# Mutating a nanobody against arsenate reductase

A lone histidine, in a loop just past a helix, supplies the only aromatic ring at this site on Loigolactobacillus arsenate reductase. The rest is largely leucines and alanines, polar amides and basic side chains. The binder is a nanobody (VHH) of 119 residues. All structures and binding outcomes here are computed, and none is measured.

Target sequence: MMIQMYFHTSDPAKNKMARWFQQHQISLQSRNILRQPLTRPEIKHLFLMTANGSDDLLAKRSKATQALALDLEKLSFNQLVALIQKHPQILKNPIVFDDRSLLTGFNLEKVGVFIPQKQRKKERRSLFDQLYSAELI

Starting binder: QVQLVESGGGLVQAGGSLRLSCGASGTTFSIVLMGWYRQASGKQRELVASISSDGNKYYADSVKGRFTISRDNAKNTVYLQMNSLKPEDTAVYYCKASPFVGGDLDEYWGQGTQVTVSS

The two are predicted to dock like this:
Amino acid sequence: MMIQMYFHTSDPAKNKMARWFQQHQISLQSRNILRQPLTRPEIKHLFLMTANGSDDLLAKRSKATQALALDLEKLSFNQLVALIQKHPQILKNPIVFDDRSLLTGFNLEKVGVFIPQKQRKKERRSLFDQLYSAELI
Amino acid sequence: QVQLVESGGGLVQAGGSLRLSCGASGTTFSIVLMGWYRQASGKQRELVASISSDGNKYYADSVKGRFTISRDNAKNTVYLQMNSLKPEDTAVYYCKASPFVGGDLDEYWGQGTQVTVSS
Repeated sequence: MMIQMYFHTSDPAKNKMARWFQQHQISLQSRNILRQPLTRPEIKHLFLMTANGSDDLLAKRSKATQALALDLEKLSFNQLVALIQKHPQILKNPIVFDDRSLLTGFNLEKVGVFIPQKQRKKERRSLFDQLYSAELI
Repeated sequence: QVQLVESGGGLVQAGGSLRLSCGASGTTFSIVLMGWYRQASGKQRELVASISSDGNKYYADSVKGRFTISRDNAKNTVYLQMNSLKPEDTAVYYCKASPFVGGDLDEYWGQGTQVTVSS
């Protein structure tokens, strides 16, 4: 599956994410979800990929979210999906995922899960070779 | 269909007060979110304050401490009490109502009411 990035704002986190994938030569399909709105099935798919639902996906303290003045925990799931579709700025930014992993916001400790297994083995081997060379010298 | 009617705008001196009202009619649905927006001449429409059916409120930084939003759920009416008014508050004020209708979040706007604050 090609790696997808959903974003609603070109903020530092989105820009760092895009740069990280470019630097690692990993293909990233970007989508501005204000211009190409999410469908309800696409929003439901994001929830299926999370361990903690709303806590993983929603920017609960953002101005966009607080402007709604809603207690999001009181909404039914379908109402929450409709709200996200109407107001995508309440999502964390960016959201990057493939068929196995989902990451919200830029996080250096977690973003490495998107490196293909071959590339991770090559990077590990290069570091290992440097350490062993230093020990022999 | 929901119809919104604003009232309470007008001309006031700086430091004065106004109270805006917006009544929603034409629905039996609970309106989950109501709010006030404003648009000054030549500028984009901006959020001023919002209030949910549960009474949770939000204020833009520019009006915090001066404006108070409230609602009467039985009448589907939202109010904006505007105190310590400044010339920068001069704008057309619009009421917005957002009910859930048939699984969708709908959006309705009033016609606007002019607020003019003279120095």

Numbering runs sequentially along each chain, not by an antibody scheme. Each round mutates the running best, which begins as the starting binder.

## Round 1: N56V, K96T

The binder's N56, in CDR2, rests against target A69, and its K96, in CDR3, grazes target H87. Relative to the running best, N56V with K96T is predicted to bind far worse. The variant has no reliable placement on the target. Both new side chains branch close to the backbone and may fit poorly, but their effects cannot be separated.

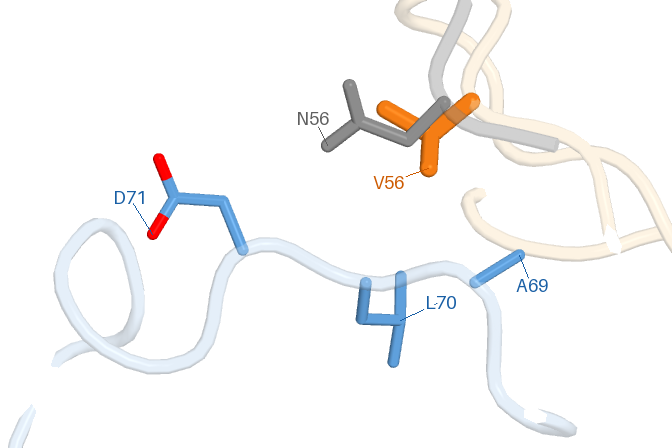
N56V beside target A69, L70 and D71, with the old side chain gray, the new one orange and target residues blue. Throughout, dashed lines are the polar contacts of just the one model drawn; the text follows the consensus of the predictions, so the two can differ.

## Round 2: S50G, D54P

In CDR2, S50 hydrogen-bonds to the backbone of target A67, and D54 forms a salt bridge with target K74. Swapping in S50G and D54P is expected to leave a much weaker binder. Its position on the target is uncertain. Glycine lacks the hydroxyl and proline the charge, so losing these polar anchors is a plausible cause.

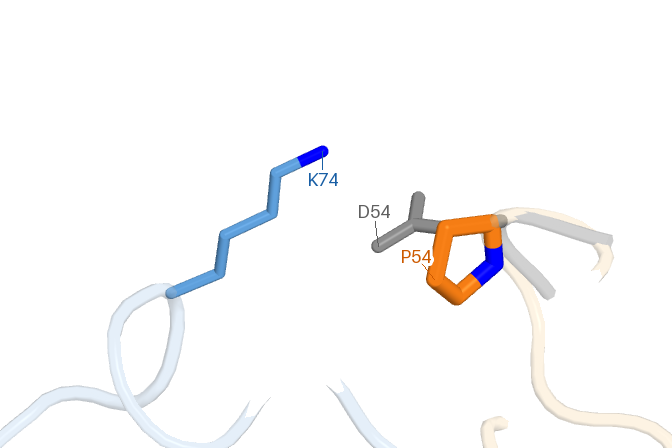
D54P near target K74, with the variant laid onto the earlier design's pose.

## Round 3: S52N, S53K

CDR2's S52 lies against target A69 and hydrogen-bonds to its backbone, while S53 has no lasting partner. With S52N and S53K in the binder, predicted affinity falls sharply. No dependable complex emerges. Asparagine may be too long for serine's bond, and the new lysine may sit badly at an already basic site.

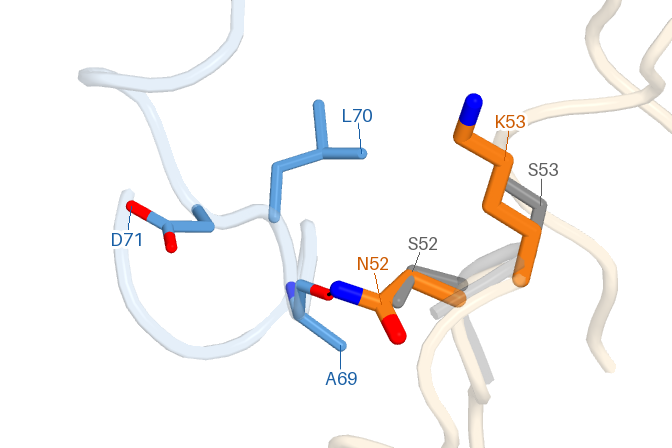
S52N and S53K near target A69, L70 and D71.

## Round 4: N56G, F100Y

The binder's N56 meets target A69, and F100 in CDR3 leans on target L75 and Q79. N56G with F100Y yields a binder predicted to grip far less firmly than the running best.

G56 only brushes A69. Y100 stays against Q79 and hydrogen-bonds to its backbone, but leaves L75. The binder shifts, breaking the salt bridges from its D54 and D61 to target K74 and K63. The new bond apparently cannot repay those losses.

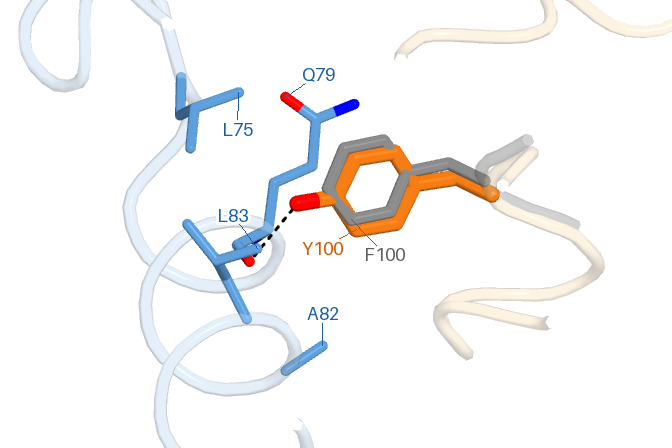
F100Y among target L75, Q79, A82 and L83.

## Round 5: G102R, G103D, L105F

In CDR3, G102 has no regular contact, the backbone of G103 hydrogen-bonds to target R40, and L105 sits against target L83 and K86. The complex bearing G102R, G103D and L105F is predicted to be tighter than with the running best.

R102 skims target Q79, D103 rests on and hydrogen-bonds to target N78, and F105 extends leucine's coverage to target H87. Elsewhere, binder V32 reaches target L70, and binder E107 hydrogen-bonds to H87. The broader interface may explain the gain, though no single mutation can be credited. All three carry forward.

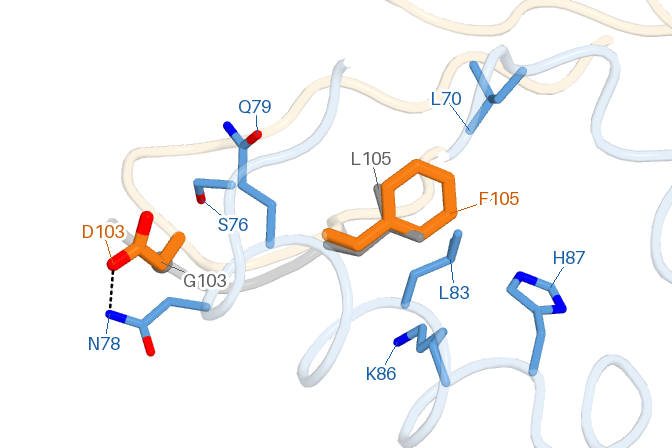
L105F and G103D with target residues including N78, L83, K86 and H87.

## Round 6: K96Y, D103L

The binder's K96 lightly touches target H87, and D103 hydrogen-bonds to target N78. Relative to the running best, K96Y with D103L is expected to bind much worse. The binding geometry is unresolved. Leucine cannot hydrogen-bond to N78's amide, and a ring at 96 may crowd the base of CDR3.

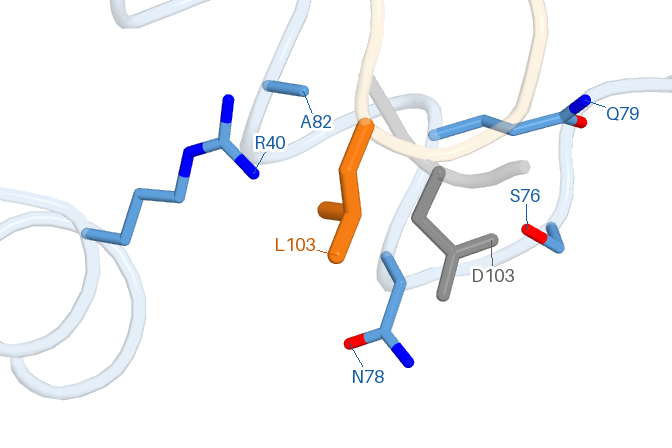
D103L near target R40, N78 and Q79.

## Round 7: D54G, D103T

The binder's D54 pairs with target K74, and D103 with target N78. Swapping in D54G and D103T should, by prediction, leave a far weaker binder. It finds no trustworthy pose. Removing two negative charges probably suits this basic surface poorly, and threonine may not reproduce aspartate's hydrogen bond.

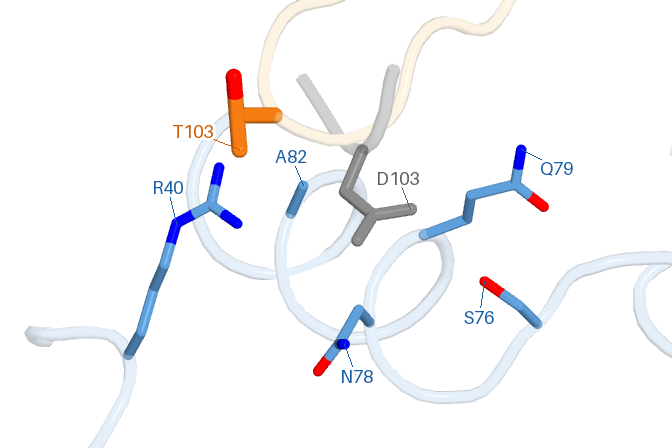
D103T near target R40, S76 and N78.

## Round 8: L33F, Y58D

L33 in CDR1 contacts target L68, and Y58 in CDR2 covers target Q66 and A67. With L33F and Y58D, computed affinity drops steeply. The variant cannot be placed with confidence. Phenylalanine may be too bulky beside L68, while aspartate offers none of tyrosine's broad packing face.

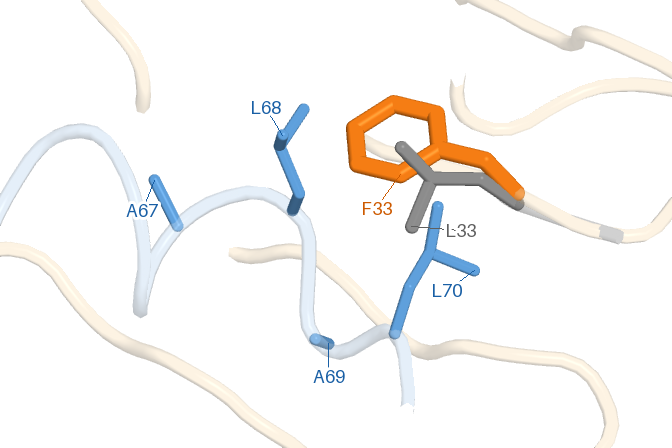
L33F by target A67, L68, A69 and L70, with the variant laid onto the earlier design's pose.

## Round 9: S50D, F105L

The binder's S50 bonds to the backbone of target A67, and F105 spans target L83, K86 and H87. S50D with F105L yields a binder modelled to hold much less firmly than the running best. No clear pose appears. The starting binder docks with leucine at 105, so suspicion leans toward S50D, which exchanges a hydrogen-bond donor for a charge that may end up buried.

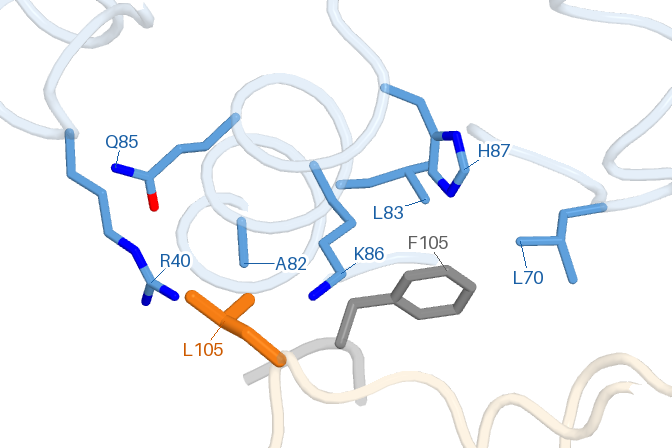
F105L near target L83, K86 and H87, with the variant laid onto the earlier design's pose.

## Round 10: L33P, S50A, S52G

The binder's L33 touches target L68, while S50 and S52 bond to the backbone of target A67 and A69. The complex bearing L33P, S50A and S52G is computed to be far looser than with the running best.

P33 meets target L70 instead, A50 grazes A67 and A69, and G52 grazes A69. The binder also loses V32's contact with L70, N56's with A69 and D54's salt bridge, although R102 gains a backbone hydrogen bond with target Q79. Without the serine hydroxyls, CDR2 may slip from its seat.

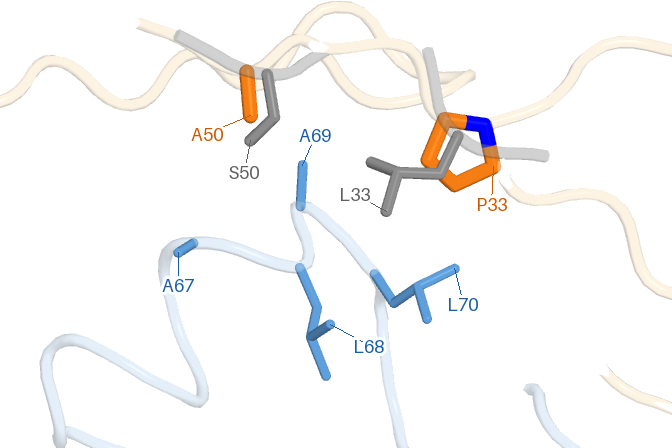
L33P and S50A along target A67, L68, A69 and L70.

## Round 11: L33I, K96R

The binder's L33 lies against target L68, and K96 is in faint contact with target H87. Relative to the running best, L33I with K96R is predicted to bind worse. I33 reaches both L68 and L70 of the target, while R96 has no stable partner. These contacts do not readily explain the decline.

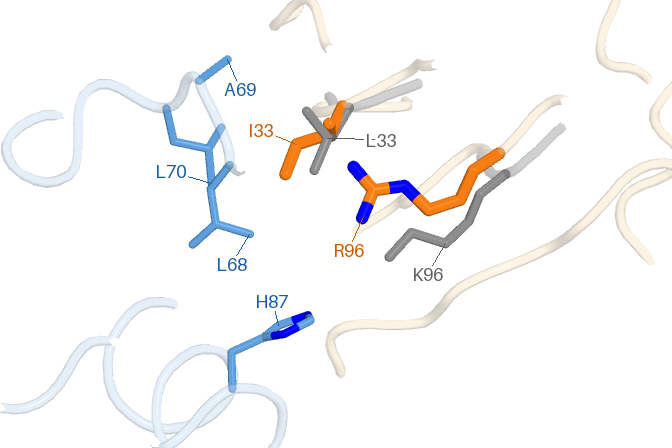
L33I and K96R with target L68, A69, L70 and H87.

## Round 12: Y58Q, D103Q, F105N

The binder's Y58 covers target Q66 and A67, D103 bonds to target N78, and F105 lies over target L83, K86 and H87. Swapping in Y58Q, D103Q and F105N is predicted to leave a much weaker binder. Where it sits is uncertain. Amides replace two rings and a charge, probably sacrificing packing at both ends of the site.

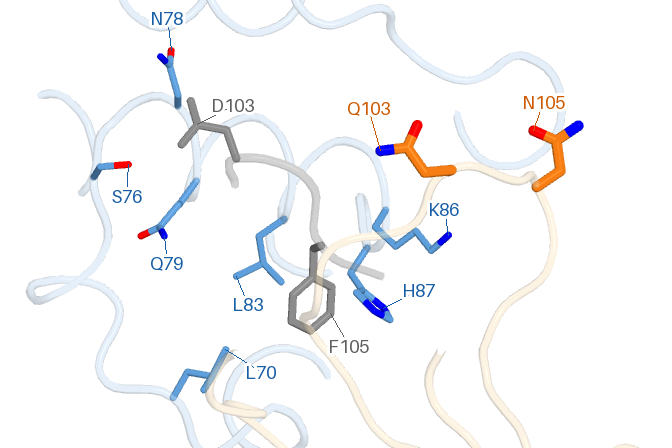
F105N and D103Q near target N78, L83, K86 and H87, with the variant laid onto the earlier design's pose.

## Round 13: Y58P, D103E, D104G

Binder Y58 rests on target Q66 and A67, D103 bonds to target N78, and D104 forms a salt bridge with target R40. With Y58P, D103E and D104G, expected affinity falls a long way. No convincing complex forms. Proline may distort the strand, glutamate may overshoot N78, and glycine cannot supply the salt bridge.

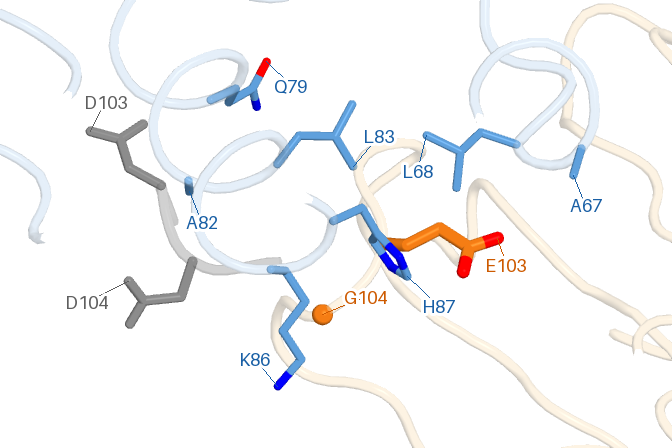
D103E and D104G with target residues including Q79, A82 and L83, the variant laid onto the earlier design's pose.

## Round 14: L33I, P99Q

The binder's L33 contacts target L68, and P99 in CDR3 has no consistent target contact. L33I with P99Q yields a binder predicted to grip more firmly than the running best.

I33 again touches target L68 and L70, while Q99 remains without a partner. Since L33I also appears in round 11, the accompanying mutation seems to matter: K96R may be costly, P99Q may relax CDR3 helpfully, or both. L33I and P99Q carry forward.

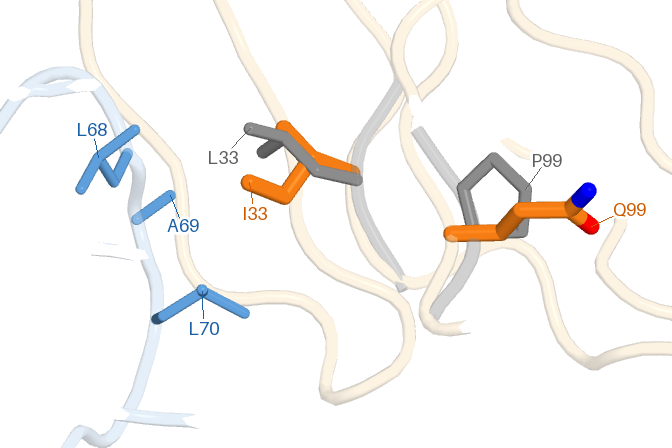
L33I and P99Q, with target L68, A69 and L70.

## Round 15: I51L, D54Y, F100R

CDR2's I51 brushes target A69, D54 pairs with target K74, and F100 rests on target L75 and Q79. The complex bearing I51L, D54Y and F100R is expected to be much looser than with the running best. Its arrangement is undetermined. Tyrosine cannot form the salt bridge, and arginine brings charge to a nonpolar contact, so either could contribute.

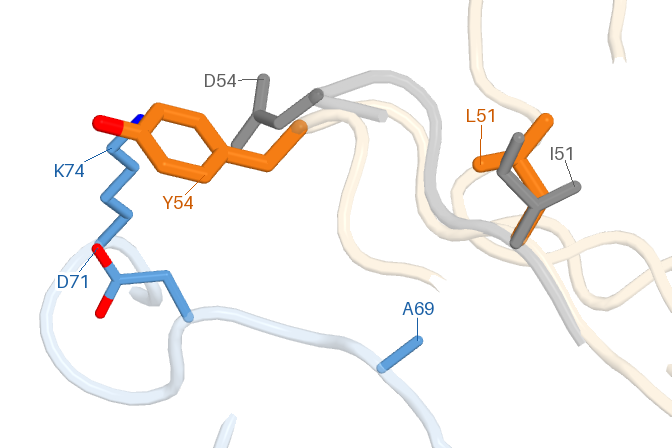
D54Y and I51L near target A69, D71 and K74, with the variant laid onto the earlier design's pose.

## Round 16: I51Y, Y58V, D104V

The binder's I51 skims target A69, Y58 covers target Q66 and A67, and D104 pairs with target R40. Relative to the running best, I51Y with Y58V and D104V is modelled to bind far worse.

Y51 makes no lasting contact, V58 meets A69 instead, and V104 only grazes R40. Binder S52 gains contact with target L70, and D54 bonds to the backbone of target D71, but V32 leaves L70 and D61 releases target K63. Losing two salt bridges and the ring at 58 likely outweighs the gains.

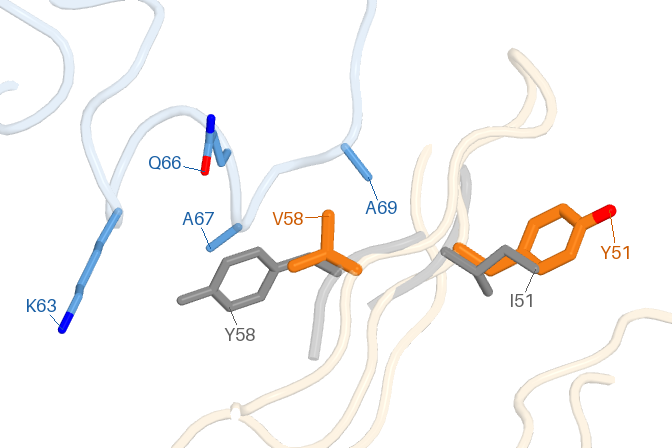
Y58V and I51Y near target K63, Q66, A67 and A69.

## The final design

The overall best comes from round 14 and carries L33I, P99Q, G102R, G103D and L105F. It is predicted to bind far better than the start, with a confidently modelled interface.

Final binder: QVQLVESGGGLVQAGGSLRLSCGASGTTFSIVIMGWYRQASGKQRELVASISSDGNKYYADSVKGRFTISRDNAKNTVYLQMNSLKPEDTAVYYCKASQFVRDDFDEYWGQGTQVTVSS

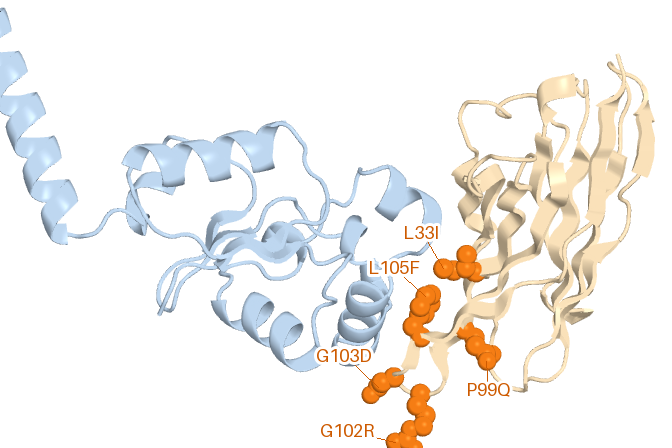
The whole final complex, with the target pale blue, the binder pale orange and side chains that differ from the start as orange spheres.

## What this target wants

The predictions favor binder carboxylates facing the target's basic residues: D54 for K74, D61 for K63 and D104 for R40. Along the target's stretch from Q66 to L70, they favor small hydroxyls at binder 50 and 52 for backbone hydrogen bonds. Binder V32, I33, L47, N56 and Y58 supply the surrounding packing.

In CDR3, the favored design sets F100 against target L75 and Q79, and F105 across target A82, L83, K86 and H87. Binder D103 hydrogen-bonds to target N78 and, through its backbone, to R40, while E107 bonds to H87.

The predictions argue against removing the acidic anchors, altering the two serines, or replacing the rings at 58, 100 and 105. Every variant that replaces binder K96 is also predicted to fare worse, despite that residue's marginal contact. Because mutations always come in groups here, these preferences describe combinations, and each residue's share remains an inference.